The binder covers a surface of a Flavobacteriales thioesterase where an exposed strand runs beside a helix, with a hydrophobic patch and an arginine nearby. In the starting design, a 76-residue minibinder, strand 3 pairs with that target strand, helix 2 lies against the target helix, and a loop reaches the patch. All structures and effects on binding described here come from computation, not measurement.

Target sequence: MLKTYQGTVYPWNCDHMNHMNVQFYVEKFDQATWNLFSNLGLTSNYLKENNVGMVALEQNIQYLKEVLAGDNLSIESEVLEVKGKTIRFRHVMKNLESNVIVSETELVGLHINTLERKGIHLPDFIFKKLSEV

Starting binder: GLDVRVEGRDILITATADELQELFGVDILDSARVHIALIEEVERRFPAAANNVESTSLRIDLDEQIARFNRRTKPQ

Backbone model:
Amino acid sequence: MLKTYQGTVYPWNCDHMNHMNVQFYVEKFDQATWNLFSNLGLTSNYLKENNVGMVALEQNIQYLKEVLAGDNLSIESEVLEVKGKTIRFRHVMKNLESNVIVSETELVGLHINTLERKGIHLPDFIFKKLSEV
Amino acid sequence: GLDVRVEGRDILITATADELQELFGVDILDSARVHIALIEEVERRFPAAANNVESTSLRIDLDEQIARFNRRTKPQ
Repeated sequence: MLKTYQGTVYPWNCDHMNHMNVQFYVEKFDQATWNLFSNLGLTSNYLKENNVGMVALEQNIQYLKEVLAGDNLSIESEVLEVKGKTIRFRHVMKNLESNVIVSETELVGLHINTLERKGIHLPDFIFKKLSEV
Repeated sequence: GLDVRVEGRDILITATADELQELFGVDILDSARVHIALIEEVERRFPAAANNVESTSLRIDLDEQIARFNRRTKPQ
């Protein structure tokens, strides 16, 4: 798995019970997604220059442990499957000191042409990158 | 509009691109804003369920042309 995020939970990410709000789980997972895509070659420059994008078609998020202000988190990610136009991938969020998994998510992303707004085949370099093991 | 189902501690949300634009003014290309908008709406409609959630499942239904094209061309 690839490390795609590391950061600290701040008090303003939390509710009055000092627990991280769900929207910040989503926000940190989104950072992990873009770091994973960049590692695969789907960088922001690539997407802009080619008028393409990635749309999240599906996401499941599991909330396993509460997270508090001051906790230090890491996310590790892996690609599960690539099928023509879609990537299935997952993220695992851990507390850094305890190595406890606090949340997991699995997503399906669709490659699209942003001008035509139609699904398109992923570039060949994605398939080459994943075949390198 | 938005299809939200609460099944125990699981929350399932299905939305179309049109619903996202009409209800929240968000584009499917901005996935983080889409997901946050959907979660915030669930918190507003079902605050007790949102406070007790173990999982959320989000699905974005694309318009019919995009969805049919993807289904026909996906590898088995």

Each variant carries a mutation in the incumbent, the best binder so far, which at first is the starting design.

## Ala50Arg

Binder Ala50, in helix 3, has no lasting target contact. What does a long, charged arginine do here? The variant ranks lower. Arg50 only grazes target Asn21, so the contacts offer little explanation.

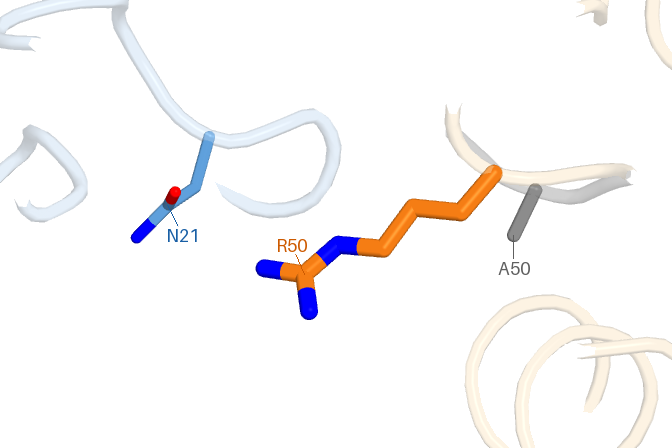
Ala50Arg, with the old side chain in gray, the new one in orange and target Asn21 in blue. The close-ups each come from a single predicted structure, whose polar contacts are dashed; only those that persist from model to model count as bonds in the text.

## Thr73Gln

Does glutamine change anything in strand 4, where binder Thr73 makes no consistent contact? The ranking is essentially unchanged. Gln73 also fails to engage the target, which probably explains the indifference.

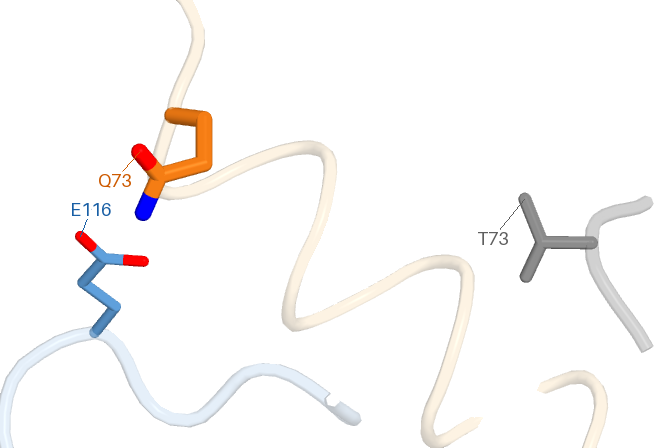
Thr73Gln near target Glu116, with the old binder laid onto the new pose.

## Leu29Tyr

Binder loop residue Leu29 rests against target Ile112 and Thr114. How does tyrosine compare? It ranks about level, and leucine stays. Tyr29 contacts target Val55, Ile112 and Arg117, hydrogen-bonding to the last, but binder Asp27 loses its salt bridge to that arginine. Gain and loss may cancel.

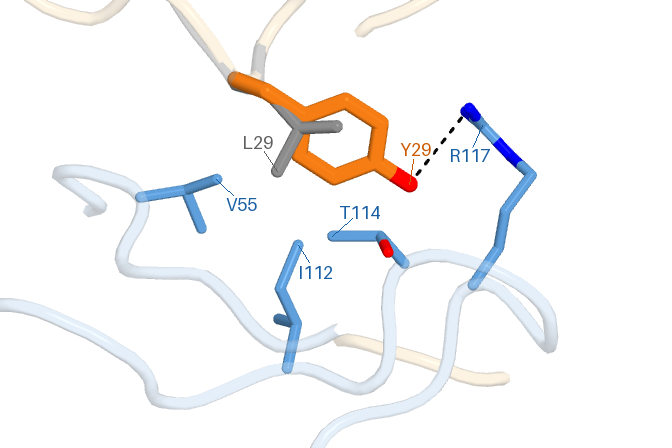
Leu29Tyr among target Val55, Ile112, Thr114 and Arg117.

## Glu54Tyr

In strand 3, binder Glu54 pairs backbone to backbone with target Tyr63. What if it becomes tyrosine? This variant ranks below the incumbent. The backbone bond survives, but binder Thr56 loses its hydrogen bond and packing with Tyr63, suggesting that the new ring unsettles neighboring contacts.

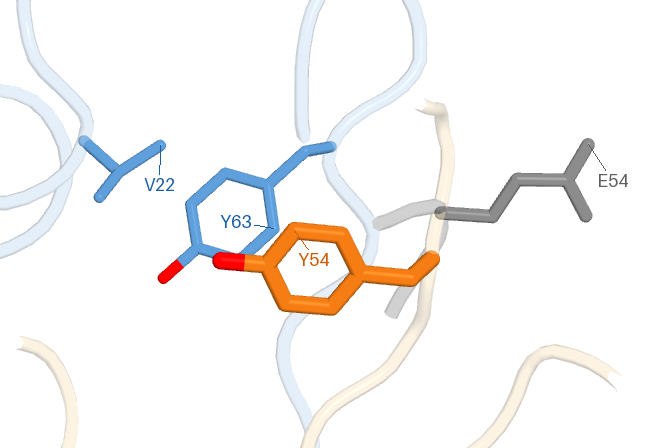
Glu54Tyr with target Val22 and Tyr63.

## Ile28Glu

What happens when glutamate replaces binder Ile28, a loop residue lying against target Val55? The design ranks lower. Glu28 finds no stable partner, binder Asp27 loses its salt bridge, and binder Leu29 leaves target Ile112 and Thr114. A charge beside this hydrophobic patch probably displaces the loop.

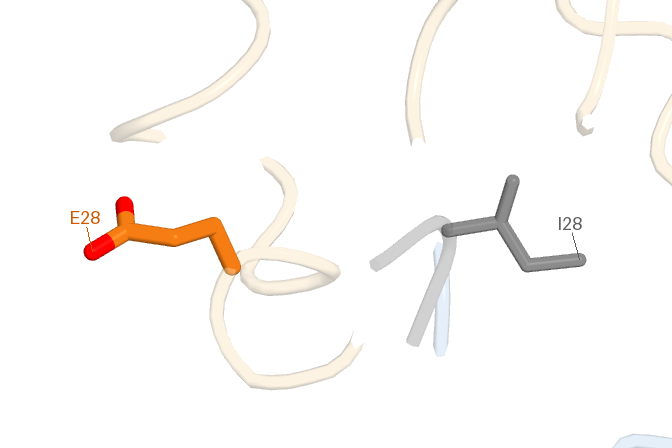
Ile28Glu, with the old binder laid onto the new pose and no target residue close enough to draw.

## Ile39Ala

From helix 2, binder Ile39 presses on target Val22. How does the smaller alanine rank? Lower than the incumbent. Ala39 touches target Gln23 instead. Binder His35 gains contact with target Ala56, but binder Ser31 loses its hydrogen bond to that residue's backbone, and binder Ile36 leaves Gln23. Removing bulk seems to shift the helix.

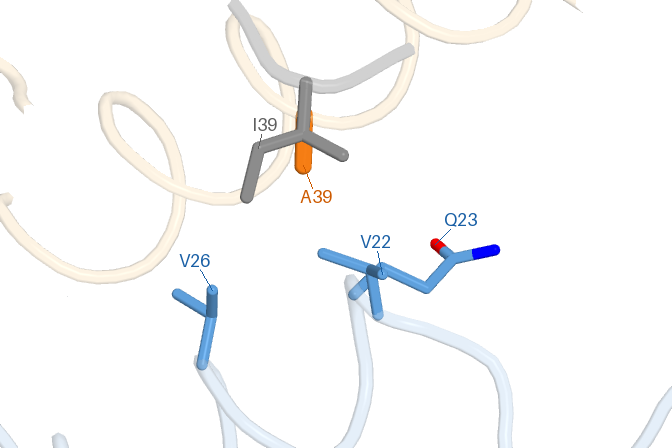
Ile39Ala facing target Val22, Gln23 and Val26.

## Ile36Leu

Binder Ile36, also in helix 2, sits against target Gln23. Does a swap to its isomer leucine matter? The variant ranks far lower. It cannot be placed reliably on the target, so no contacts explain the result, though isoleucine's branching close to the backbone may be important to the fit.

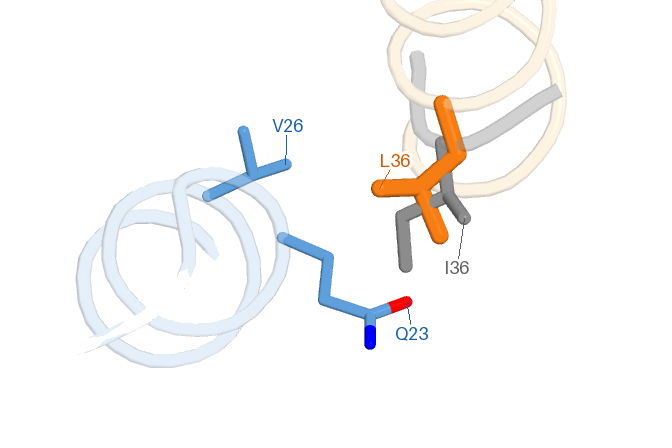
Ile36Leu with target Gln23 and Val26.

## Ile60Thr

In strand 3, binder Ile60 meets target Leu57 through both backbone pairing and packing. What follows from a smaller, polar threonine? A lower ranking. Thr60 keeps the pairing and adds hydrogen bonds to the backbone of target Ala56 and Leu57, but the packing disappears, as does binder Ile28's contact with target Val55. Polar bonds apparently cannot replace hydrophobic contact here.

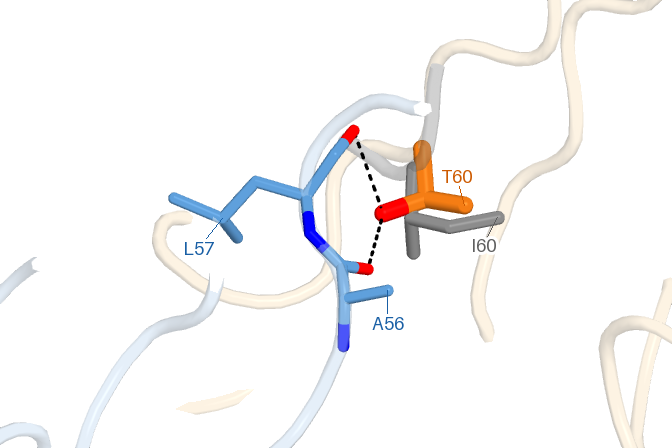
Ile60Thr beside target Ala56 and Leu57.

## Asp27Ala

Binder loop residue Asp27 forms a salt bridge with target Arg117. How does uncharged alanine fare? It ranks lower. Ala27 holds no target contact, and binder Ile28 and Ile36 part from target Val55 and Gln23, respectively. The charge pair likely helps seat the loop and the following helix.

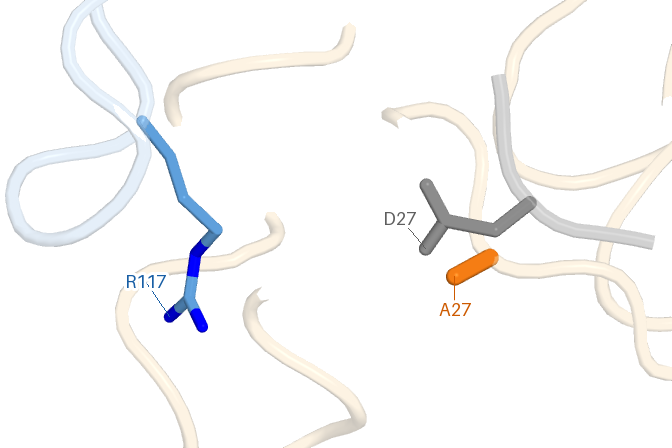
Asp27Ala opposite target Arg117.

## His35Phe

In helix 2, binder His35 lies against target Gln59 and hydrogen-bonds to it. What does a nonpolar ring do instead? The variant ranks higher and becomes the incumbent. Phe35 keeps the packing without the hydrogen bond, while binder Ile28 and Ser55 lose touch with target Val55 and Gln62. These contacts do not explain the gain, but phenylalanine may better suit nearby hydrophobic residues such as target Val26 and Ile61.

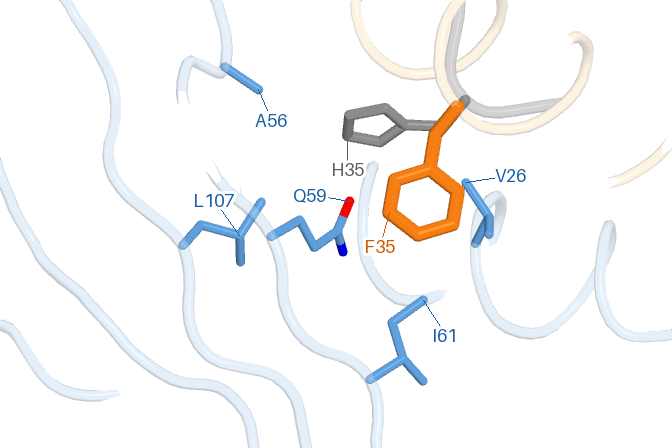
His35Phe among target Val26, Ala56, Gln59, Ile61 and Leu107.

## Glu54Phe

With Phe35 carried forward, binder Glu54 still pairs with the backbone of target Tyr63. Where does phenylalanine at position 54 rank? Far below the incumbent. Phe54 merely brushes Tyr63, and binder Thr56 again loses its hydrogen bond to that residue. Both aromatic replacements appear to disturb this end of the paired strands.

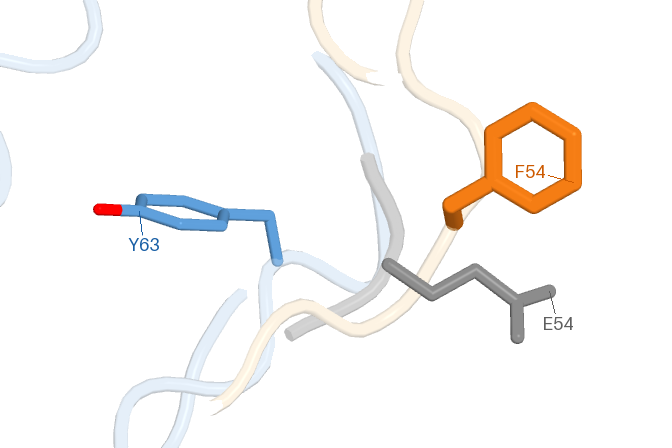
Glu54Phe next to target Tyr63.

## Ile60Asp

What if aspartate replaces binder Ile60, whose backbone bonds to target Leu57? The design ranks far lower, and no dependable bound arrangement emerges. Together with the threonine result, this suggests that polarity is costly beside the target's leucine, and charge especially so.

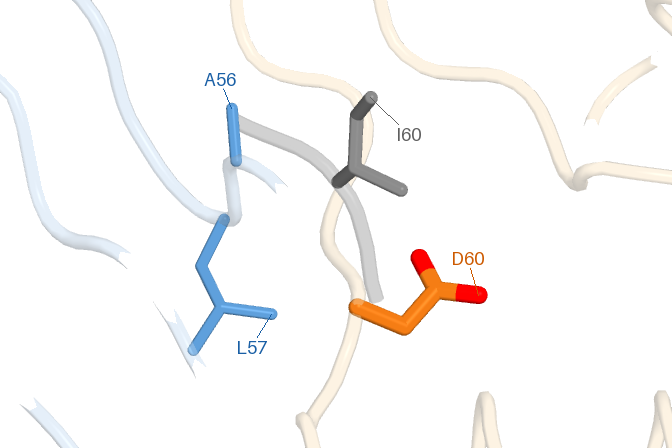
Ile60Asp near target Ala56 and Leu57, with the variant laid onto the earlier design's pose.

## Leu29Ile

Binder Leu29 now touches target Val55, Ile112 and Thr114. Does isoleucine behave differently? The two rank about the same, so leucine remains. Ile29 retains the Val55 and Ile112 contacts, suggesting that covering these hydrophobic residues matters more than reaching Thr114.

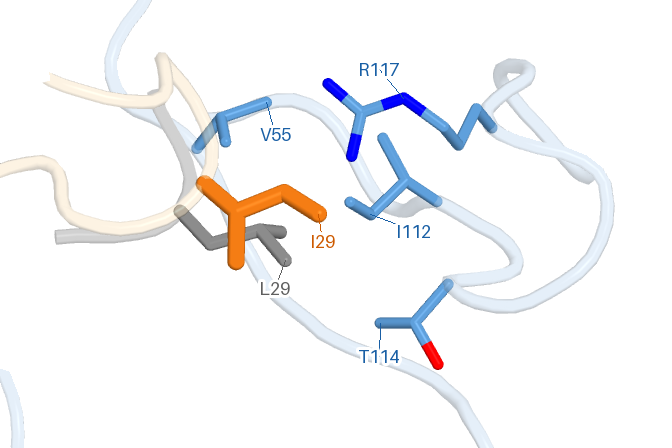
Leu29Ile with target Val55, Ile112, Thr114 and Arg117.

## Glu40Arg

Binder Glu40, in helix 2, scarcely reaches target Gln23. What comes of reversing its charge with arginine? This variant ranks higher and takes over as incumbent. Arg40 hydrogen-bonds to Gln23, plausibly because its longer side chain brings donors within reach of the amide oxygen.

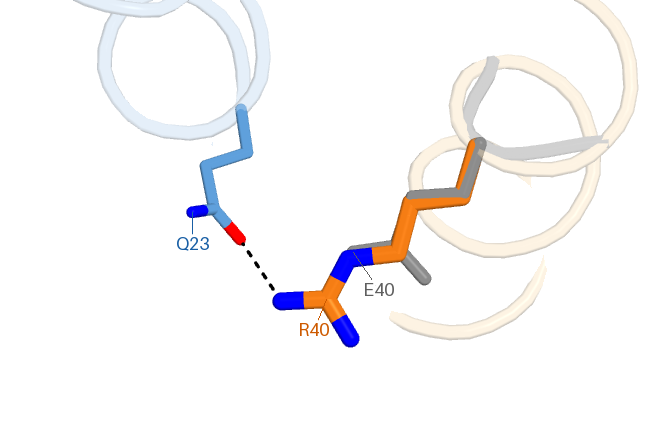
Glu40Arg beside target Gln23.

## Phe69Leu

In the incumbent, now carrying His35Phe+Glu40Arg, Phe69 of strand 4 leans on target Arg117. How does leucine compare? The ranking hardly moves, and phenylalanine is kept. Leu69 makes the same contact, so the aromatic ring seems dispensable.

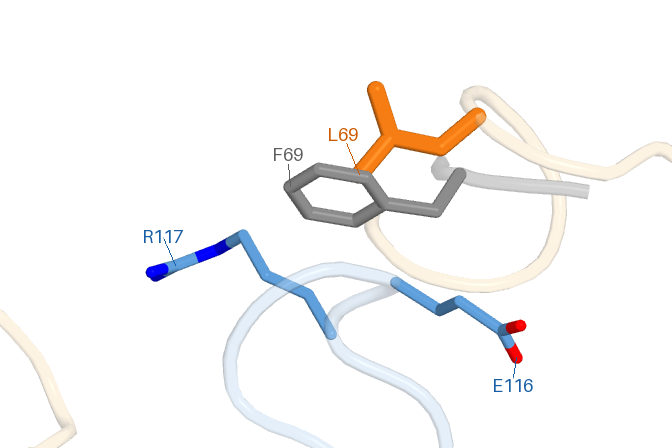
Phe69Leu near target Glu116 and Arg117.

## Ser55Lys

Binder Ser55, in strand 3, contacts target Gln62. Does lysine's length or charge make a difference? The variant roughly ties with the incumbent and is not adopted. Lys55 also rests on Gln62, apparently adding nothing that serine lacks.

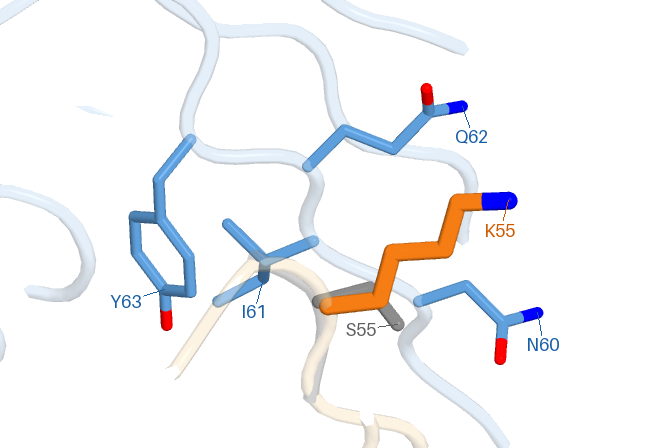
Ser55Lys alongside target Asn60, Ile61, Gln62 and Tyr63.

## Arg71Trp

Binder Arg71, in strand 4, has no persistent target contact. What does tryptophan do in its place? It ranks far higher, and the mutation is kept. Trp71 and binder Val53 both settle against target Val22, while binder Ile39 and Arg40 gain packing with target Gln23. Binder Ser57 loses its hydrogen bond to target Asn60, and binder Phe69 leaves target Arg117. Burying Val22 in a hydrophobic cluster probably outweighs those losses.

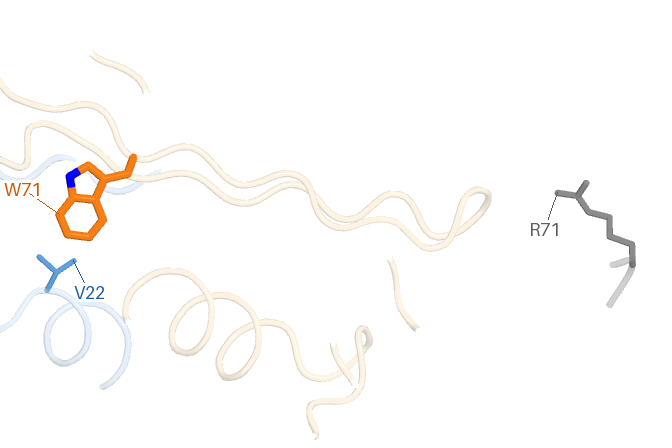
Arg71Trp at target Val22, with the old binder laid onto the new pose.

## What the predictions favor

The best design overall is His35Phe+Glu40Arg+Arg71Trp, which ranks far higher than the start and has a confidently predicted interface.

Final binder: GLDVRVEGRDILITATADELQELFGVDILDSARVFIALIREVERRFPAAANNVESTSLRIDLDEQIARFNWRTKPQ

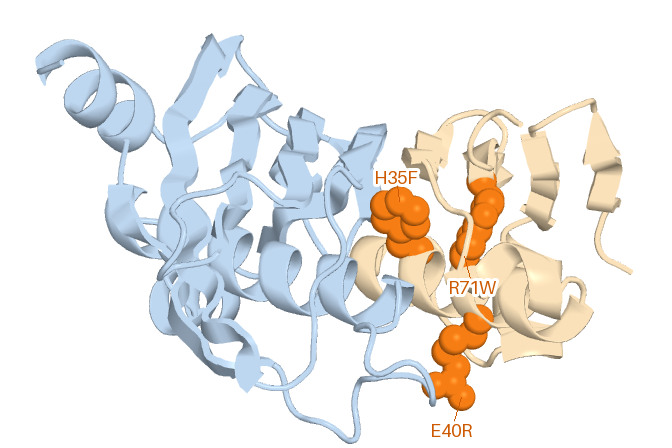
The final complex, with the target in pale blue, the binder in pale orange and the side chains that differ from the start as orange spheres.

The predictions favor a binder that extends the target's sheet, with binder positions 54, 56, 58 and 60 pairing with the backbone of target Tyr63, Ile61, Gln59 and Leu57. Over the target helix they favor hydrophobic bulk: binder Trp71, Val53 and Ile39 around target Val22, binder Ile36 against target Gln23 and Val26, and binder Phe35 between target Val26, Gln59 and Ile61. Binder Arg40 adds reach to Gln23, through packing in the final model. In the binder loop, they favor an acidic residue at 27 for target Arg117 and a largely hydrophobic one at 29 for target Val55 and Ile112.

Binder positions 29, 55, 69 and 73 tolerate the replacements tried. The predictions disfavor aromatic rings at 54, polar or charged residues at 60, glutamate at 28, arginine at 50, alanine at 27 or 39, and even the modest change to leucine at 36.